# Changing a nanobody against a YjfA family protein

The target was a YjfA family protein from Bacillales: MSSIIVTFGLWNNQVYAESHSYDGKSPYYNGCANSAVTKDKKWIDSVSYVELKFSTTCKTAWAKVTITQPAIYNHEADARIVRETDGKAYTCDSPEGNGVVNKGQTSCYTPMVYDFDPRRAQAQGIHAIPNSDAYNKAVTIWY

The starting nanobody, numbered sequentially along its chain, was: QVQLVESGGGLVQPGRSLRLSCAASGYIFFGIPMAWYRQAPGKQRELVASILSPRSINYADSVKGRFTISRDNGKNTVYLQMNSLKPEDTAVYYCNVVGTSYWGQGTQVTVSS

The predicted pose of the binder on its target:
Amino acid sequence: MSSIIVTFGLWNNQVYAESHSYDGKSPYYNGCANSAVTKDKKWIDSVSYVELKFSTTCKTAWAKVTITQPAIYNHEADARIVRETDGKAYTCDSPEGNGVVNKGQTSCYTPMVYDFDPRRAQAQGIHAIPNSDAYNKAVTIWY
Amino acid sequence: QVQLVESGGGLVQPGRSLRLSCAASGYIFFGIPMAWYRQAPGKQRELVASILSPRSINYADSVKGRFTISRDNGKNTVYLQMNSLKPEDTAVYYCNVVGTSYWGQGTQVTVSS
Repeated sequence: MSSIIVTFGLWNNQVYAESHSYDGKSPYYNGCANSAVTKDKKWIDSVSYVELKFSTTCKTAWAKVTITQPAIYNHEADARIVRETDGKAYTCDSPEGNGVVNKGQTSCYTPMVYDFDPRRAQAQGIHAIPNSDAYNKAVTIWY
Repeated sequence: QVQLVESGGGLVQPGRSLRLSCAASGYIFFGIPMAWYRQAPGKQRELVASILSPRSINYADSVKGRFTISRDNGKNTVYLQMNSLKPEDTAVYYCNVVGTSYWGQGTQVTVSS
């Protein structure tokens, strides 16, 4: 049984309980990353960006954040992937991600969500603002 | 539309524990500083704990060593683990997006012998 919530004006569709065997797996599981393409890239600030990655063979999406110089802080950057249809989300620190961007590292990736049509996913990225407790943020399109 | 929903409050005996949750919905809270406040009857709302970043977690002196703030960015949820509860911890607990007017409805915590 599906639950449908339609909100006119702001149009929220129902949240389906939706899962797929690729959800939460590393992008390297089953060779998915071998066919990775970048569907969107957004700069978070002048030295960091987030990518929405998509496996054409696995029909999965994940997020990857990259900084152009090795991190000088622990927890300097992180990424999040979220699927629109059910809100399923993972970060680099989720099991099967490779951990947040810590000192000396340049990137991290999240686990995958299955993203075959009509599903869409968005990547989100954060990067620490120097001398602040805050983060710059960017989000990609939904693909 | 940003919504914050607290849960996990209740009536407990002194010395016991509770875990509060604050679920955020709507917009992105990934990377946004969050805090817990409390307000006892007839008193001003006071900061209990804040998590500004993984590197900046702060506590009120009255709760240090007993309370722990944490977050799960995958679930957009902030937690307050409250151990060794005392009657003076009785209050409505609110979560807040730091520096904004986004507040939850609050959850009642009552510690009574």

All structures and binding effects here were computed rather than measured, and could be mistaken.

## Candidate 1: S53N

Ser53, in the binder's CDR2 loop, rested against target Asp133. The prediction for S53N was an improvement on the starting sequence.

Asn53 hydrogen-bonded to the backbone of target Asp133 and reached Tyr135, probably helped by its longer side chain. The pose also shifted, giving binder Phe30 a backbone hydrogen bond to target Lys137. This candidate became the parent sequence, the basis for further changes.

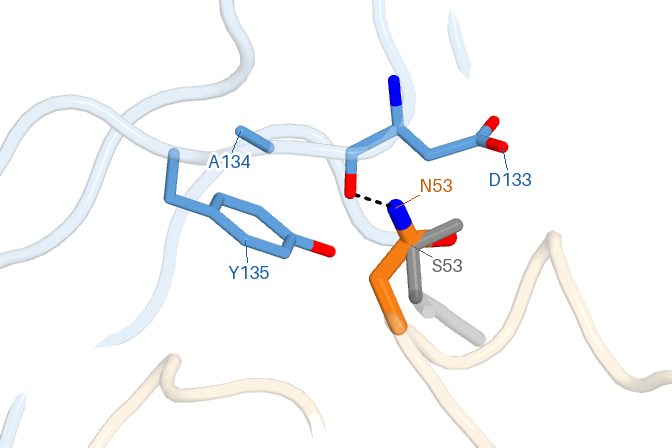
S53N is shown with target Asp133, Ala134 and Tyr135, the old side chain in gray, the new in orange and the target's residues in blue. These views use one predicted model apiece and draw its polar contacts as dashes; the description keeps to bonds found in a majority of the models.

## Candidate 2: I32D

Ile32, in the binder's CDR1 loop, only grazed target Lys137. When introduced, I32D improved predicted binding.

Asp32 formed a salt bridge with that lysine, suggesting that a complementary charge suited this spot better than a hydrocarbon. Binder Ile28, Leu52 and Gly74 also gained contacts with target Gln124, Ala134 and Arg80, respectively. The change was kept.

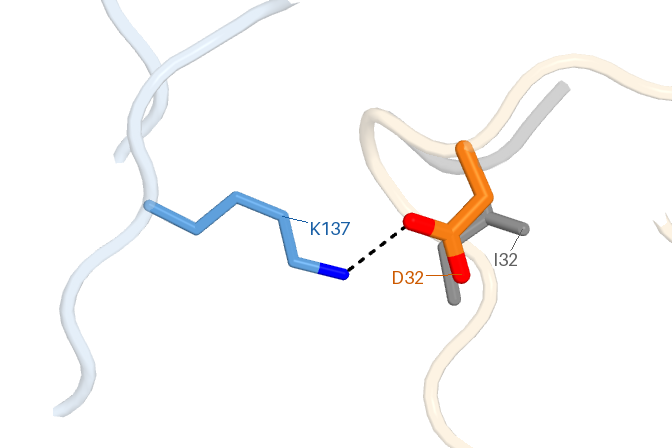
I32D is shown beside target Lys137.

## Candidate 3: S56L

Binder Ser56, in CDR2, hydrogen-bonded to target Asp133. If S56L went ahead, the prediction ran, the parent sequence would be roughly matched.

Leu56 lay against the aspartate without bonding to it, while binder Ile28 lost target Gln124 and binder Asn53 stopped packing against target Tyr135. The new contact may have offset these losses. Serine stayed.

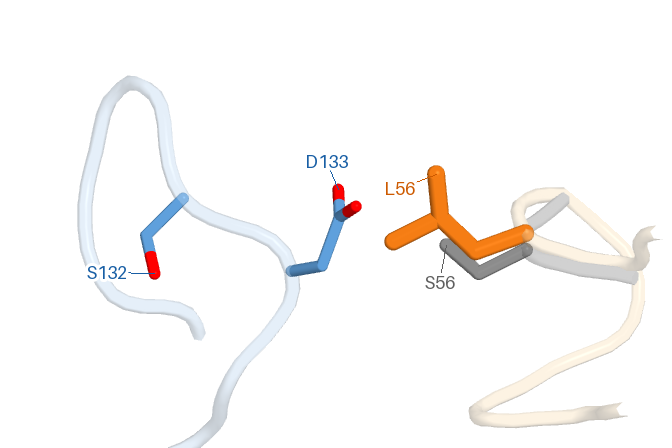
S56L is shown with target Ser132 and Asp133.

## Candidate 4: L52I and N53H

In CDR2, binder Leu52 touched target Asp133, Ala134 and Tyr135. Binder Asn53 by now met target His75 and Tyr135, hydrogen-bonding to the latter. Relative to the parent sequence, L52I with N53H made the modelled interaction weaker.

Ile52 lost the alanine, and His53 kept both ring contacts but not the hydrogen bond. Either loss could have outweighed a new backbone hydrogen bond between binder Ile28 and target Lys137. Neither change was kept.

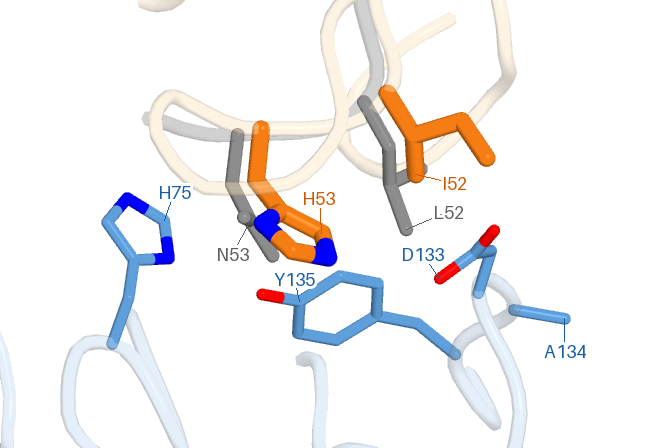
L52I and N53H are shown with target His75, Asp133, Ala134 and Tyr135.

## Candidate 5: I28V and G31N

In CDR1, binder Ile28 leaned on target Gln124, while binder Gly31 skimmed target Ile126, Tyr135 and Lys137. The computed verdict on I28V with G31N was a large regression.

No reliable pose emerged, so contacts could not explain the result or separate the two changes. Both were dropped.

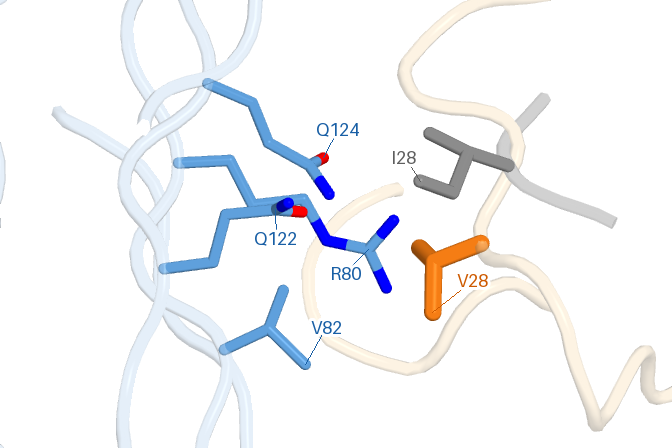
I28V is shown with target Arg80, Val82, Gln122 and Gln124.

## Candidate 6: G31R

Binder Gly31 made only glancing contact with target Ile126, Tyr135 and Lys137. Introduced alone, G31R impaired predicted binding.

Arg31 formed a salt bridge with target Asp78 and touched Ile126, and binder Phe29 joined the interface. However, binder Ile28, Phe30 and Leu52 lost target Gln124, Gly125 and Ala134, respectively. Accommodating arginine apparently cost more than its salt bridge repaid, and glycine stayed.

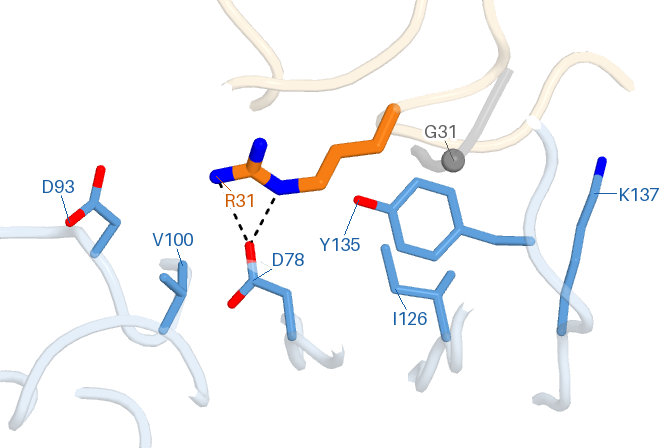
G31R is shown with target Asp78, Ile126, Tyr135 and Lys137.

## Candidate 7: L52I and R55G

Binder Leu52 contacted target Asp133, Ala134 and Tyr135. Binder Arg55, also in CDR2, lay against target Tyr73 and hydrogen-bonded to the Asn74 backbone. If L52I and R55G were adopted, the parent sequence was expected to be the far better binder.

The candidate could not be placed with confidence. Glycine may have removed an anchor and loosened the loop, but its effect was not isolated. The pair was discarded.

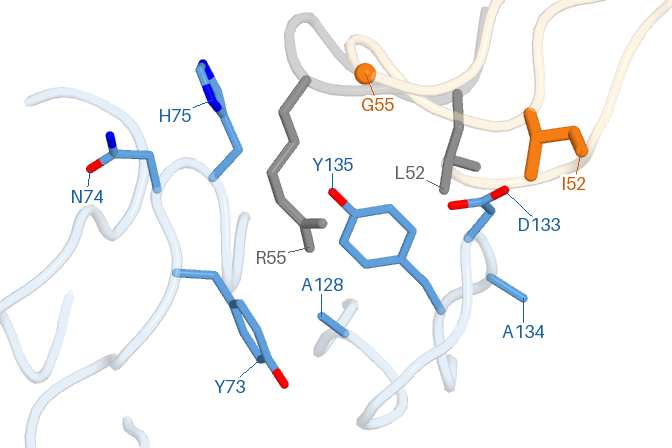
L52I and R55G are shown with target Tyr73, Asn74, Asp133 and Tyr135.

## Candidate 8: I28M

Binder Ile28 rested on target Gln124, in a strand. Compared with the parent sequence, I28M made the predicted interaction stronger.

Met28 kept that contact, reached target Lys137 and Val139, and made a backbone hydrogen bond to the lysine. Its long, unbranched side chain probably fitted across the strands more easily. Although binder Asn53 stopped packing against target Tyr135, the change was carried forward.

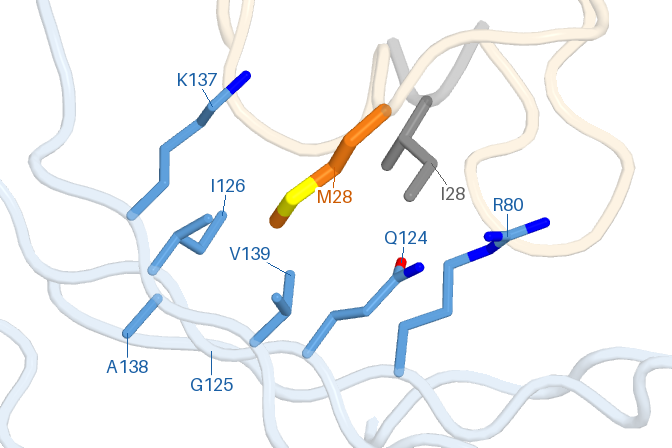
I28M is shown with target Gln124, Lys137 and Val139.

## Candidate 9: G31S and R55D

Binder Gly31 brushed target Ile126, Tyr135 and Lys137, while binder Arg55 engaged target Tyr73 and the Asn74 backbone. The prediction for G31S with R55D was a steep decline from the parent sequence.

There was no dependable pose to inspect. Crowding at position 31 or charge reversal at 55 could have been responsible. Neither change was retained.

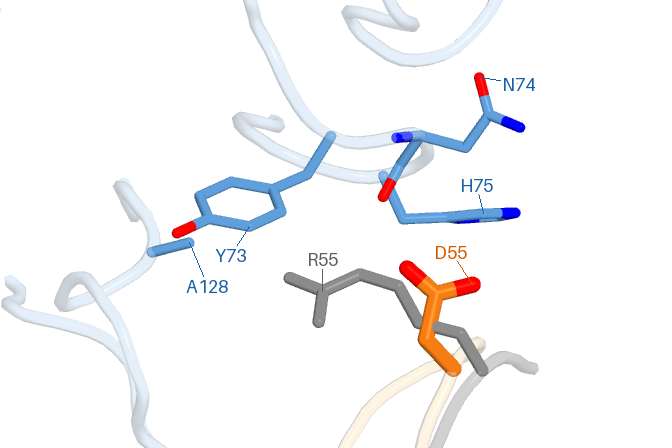
R55D, laid onto the earlier design's pose, is shown with target Tyr73, Asn74, His75 and Ala128.

## Candidate 10: M28V and D32E

Binder Met28 spanned target Gln124, Lys137 and Val139, and binder Asp32 paired with the same lysine. Introduced together, M28V and D32E greatly impaired modelled binding.

Glu32 preserved the salt bridge, but Val28 scarcely reached target Arg80, Gln124 and Lys137. Binder Phe30 and Asn53 regained contacts with target Lys137 and Tyr135, respectively. Valine's short reach seemed the likelier cause, though the longer glutamate could have contributed. The parent sequence stood.

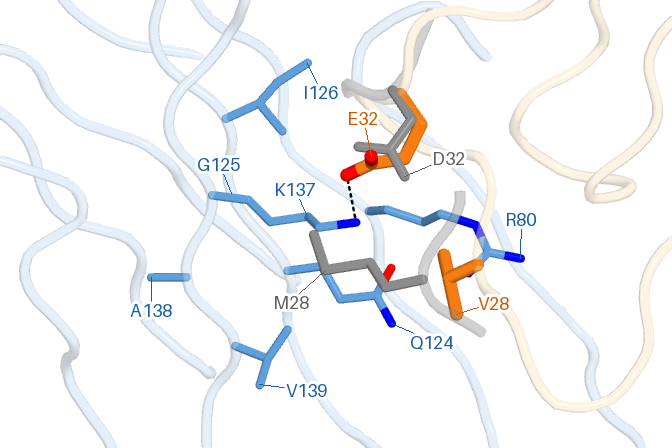
M28V and D32E are shown with target Arg80, Gln124, Lys137 and Val139.

## Candidate 11: N53I

Binder Asn53 touched target His75 and hydrogen-bonded to Tyr135. If N53I went ahead, the parent sequence was predicted to remain the better binder.

Ile53 merely rested against the tyrosine. Binder Leu52 lost target Ala134 and Tyr135, and binder Arg55 lost its hydrogen bond to target Asn74. Asparagine's amide had probably helped seat the whole loop, and it stayed.

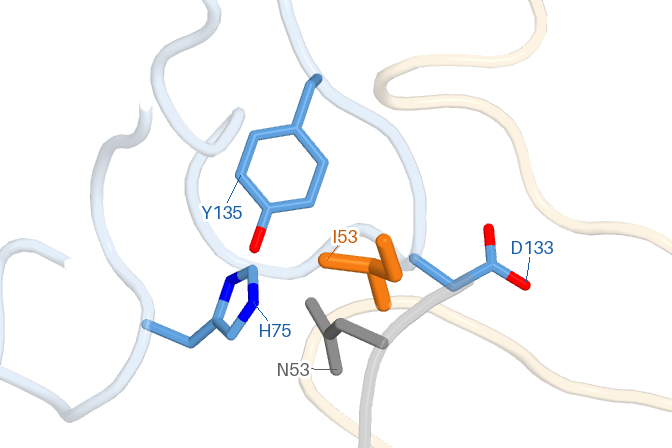
N53I is shown with target His75, Asp133 and Tyr135.

## Candidate 12: S56R and N58K

In CDR2, binder Ser56 hydrogen-bonded to target Asp133, while binder Asn58 had no consistent partner. Relative to the parent sequence, S56R with N58K strengthened the computed interaction.

Both new side chains formed salt bridges with the aspartate. Positive charge around this acidic loop residue probably helped, although neither change could be credited alone. Both were kept.

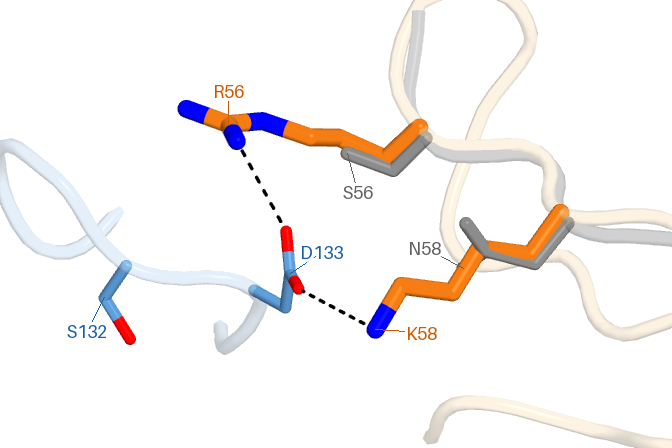
S56R and N58K are shown with target Ser132 and Asp133.

## Candidate 13: G31T

Binder Gly31 still sat just within reach of target Ile126, Tyr135 and Lys137. The modelled result for G31T was a large regression.

No trustworthy pose was found. The position may have had little room, or needed a backbone shape that glycine adopts easily. Either would plausibly penalize branched threonine more than flexible arginine. Glycine was retained.

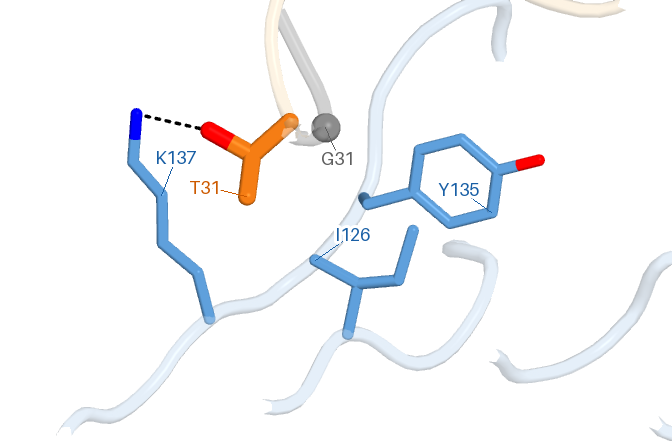
G31T is shown with target Ile126, Tyr135 and Lys137.

## Candidate 14: P33R and R55L

Binder Pro33, in CDR1, lightly touched target Asp133, and binder Arg55 lay against target Tyr73 and Asn74. When introduced together, P33R and R55L improved predicted binding.

Arg33 formed a salt bridge with the aspartate, while Leu55 settled against target Asn74 and His75. The gain could have come from charge pairing, the new packing or both. The pair entered the parent sequence.

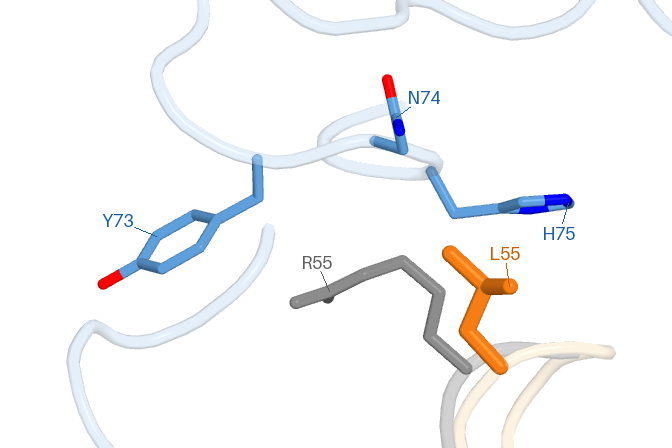
R55L is shown with target Tyr73, Asn74 and His75.

## Candidate 15: G31R and D32V

Binder Gly31 grazed target Ile126, Tyr135 and Lys137, and binder Asp32 held its salt bridge to that lysine. If G31R and D32V were adopted, the parent sequence was expected to bind far better than the result.

The pose was too uncertain to interpret. Arginine had already been unfavorable here, and removing the neighboring negative charge probably compounded the problem. Both changes were dropped.

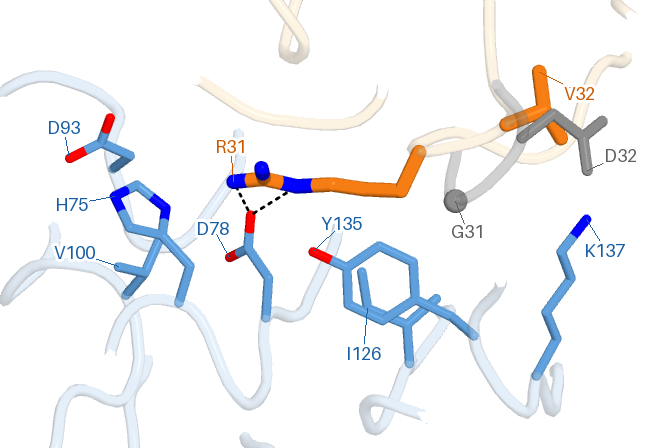
G31R and D32V are shown with target Asp78, Ile126, Tyr135 and Lys137.

## The resulting design

Candidate 14 was the best overall, carrying I28M, I32D, P33R, S53N, R55L, S56R and N58K. It was predicted to bind far better than the starting nanobody, with a confidently modelled interface.

Its sequence was: QVQLVESGGGLVQPGRSLRLSCAASGYMFFGDRMAWYRQAPGKQRELVASILNPLRIKYADSVKGRFTISRDNGKNTVYLQMNSLKPEDTAVYYCNVVGTSYWGQGTQVTVSS

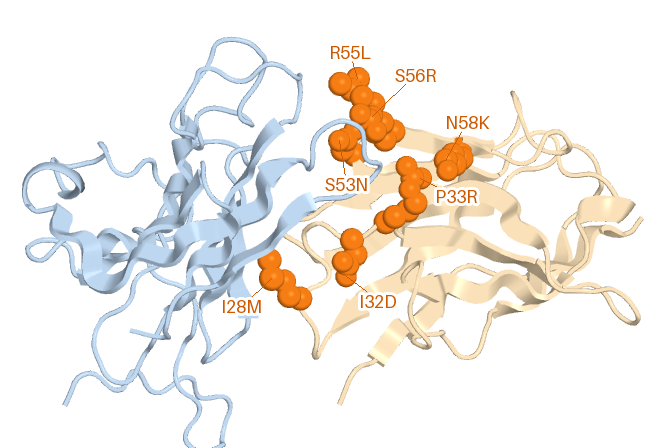
The whole final complex is shown with the target in pale blue, the binder in pale orange and the changed side chains as orange spheres.

## What this target wanted from a binder

Along the target's strands, the predictions favored a long, flexible, nonpolar side chain at binder position 28 and aspartate at 32, both engaging target Lys137. Binder Phe30, never varied, covered target Asp78 to Arg80 and Gln124 to Ile126. The binder's framework residues Asn73 and Gly74 added backbone hydrogen bonds to target Arg80.

Around the target's loops, the predictions favored positive charge near Asp133, supplied by binder Arg33 and Arg56. Each arrived with another change, and the salt bridge from binder Lys58 was not among the final contacts. Binder Asn53 offered a small polar side chain to hydrogen-bond with target Tyr135, while binder Leu52, Pro54 and Leu55 provided nonpolar packing around it.

The predictions argued most consistently against replacing binder Gly31, and also against isoleucine at 53. Valine at 28, isoleucine at 52, histidine at 53, glycine or aspartate at 55, and replacements for Asp32 appeared only in unfavorable pairs, so their individual costs remained uncertain.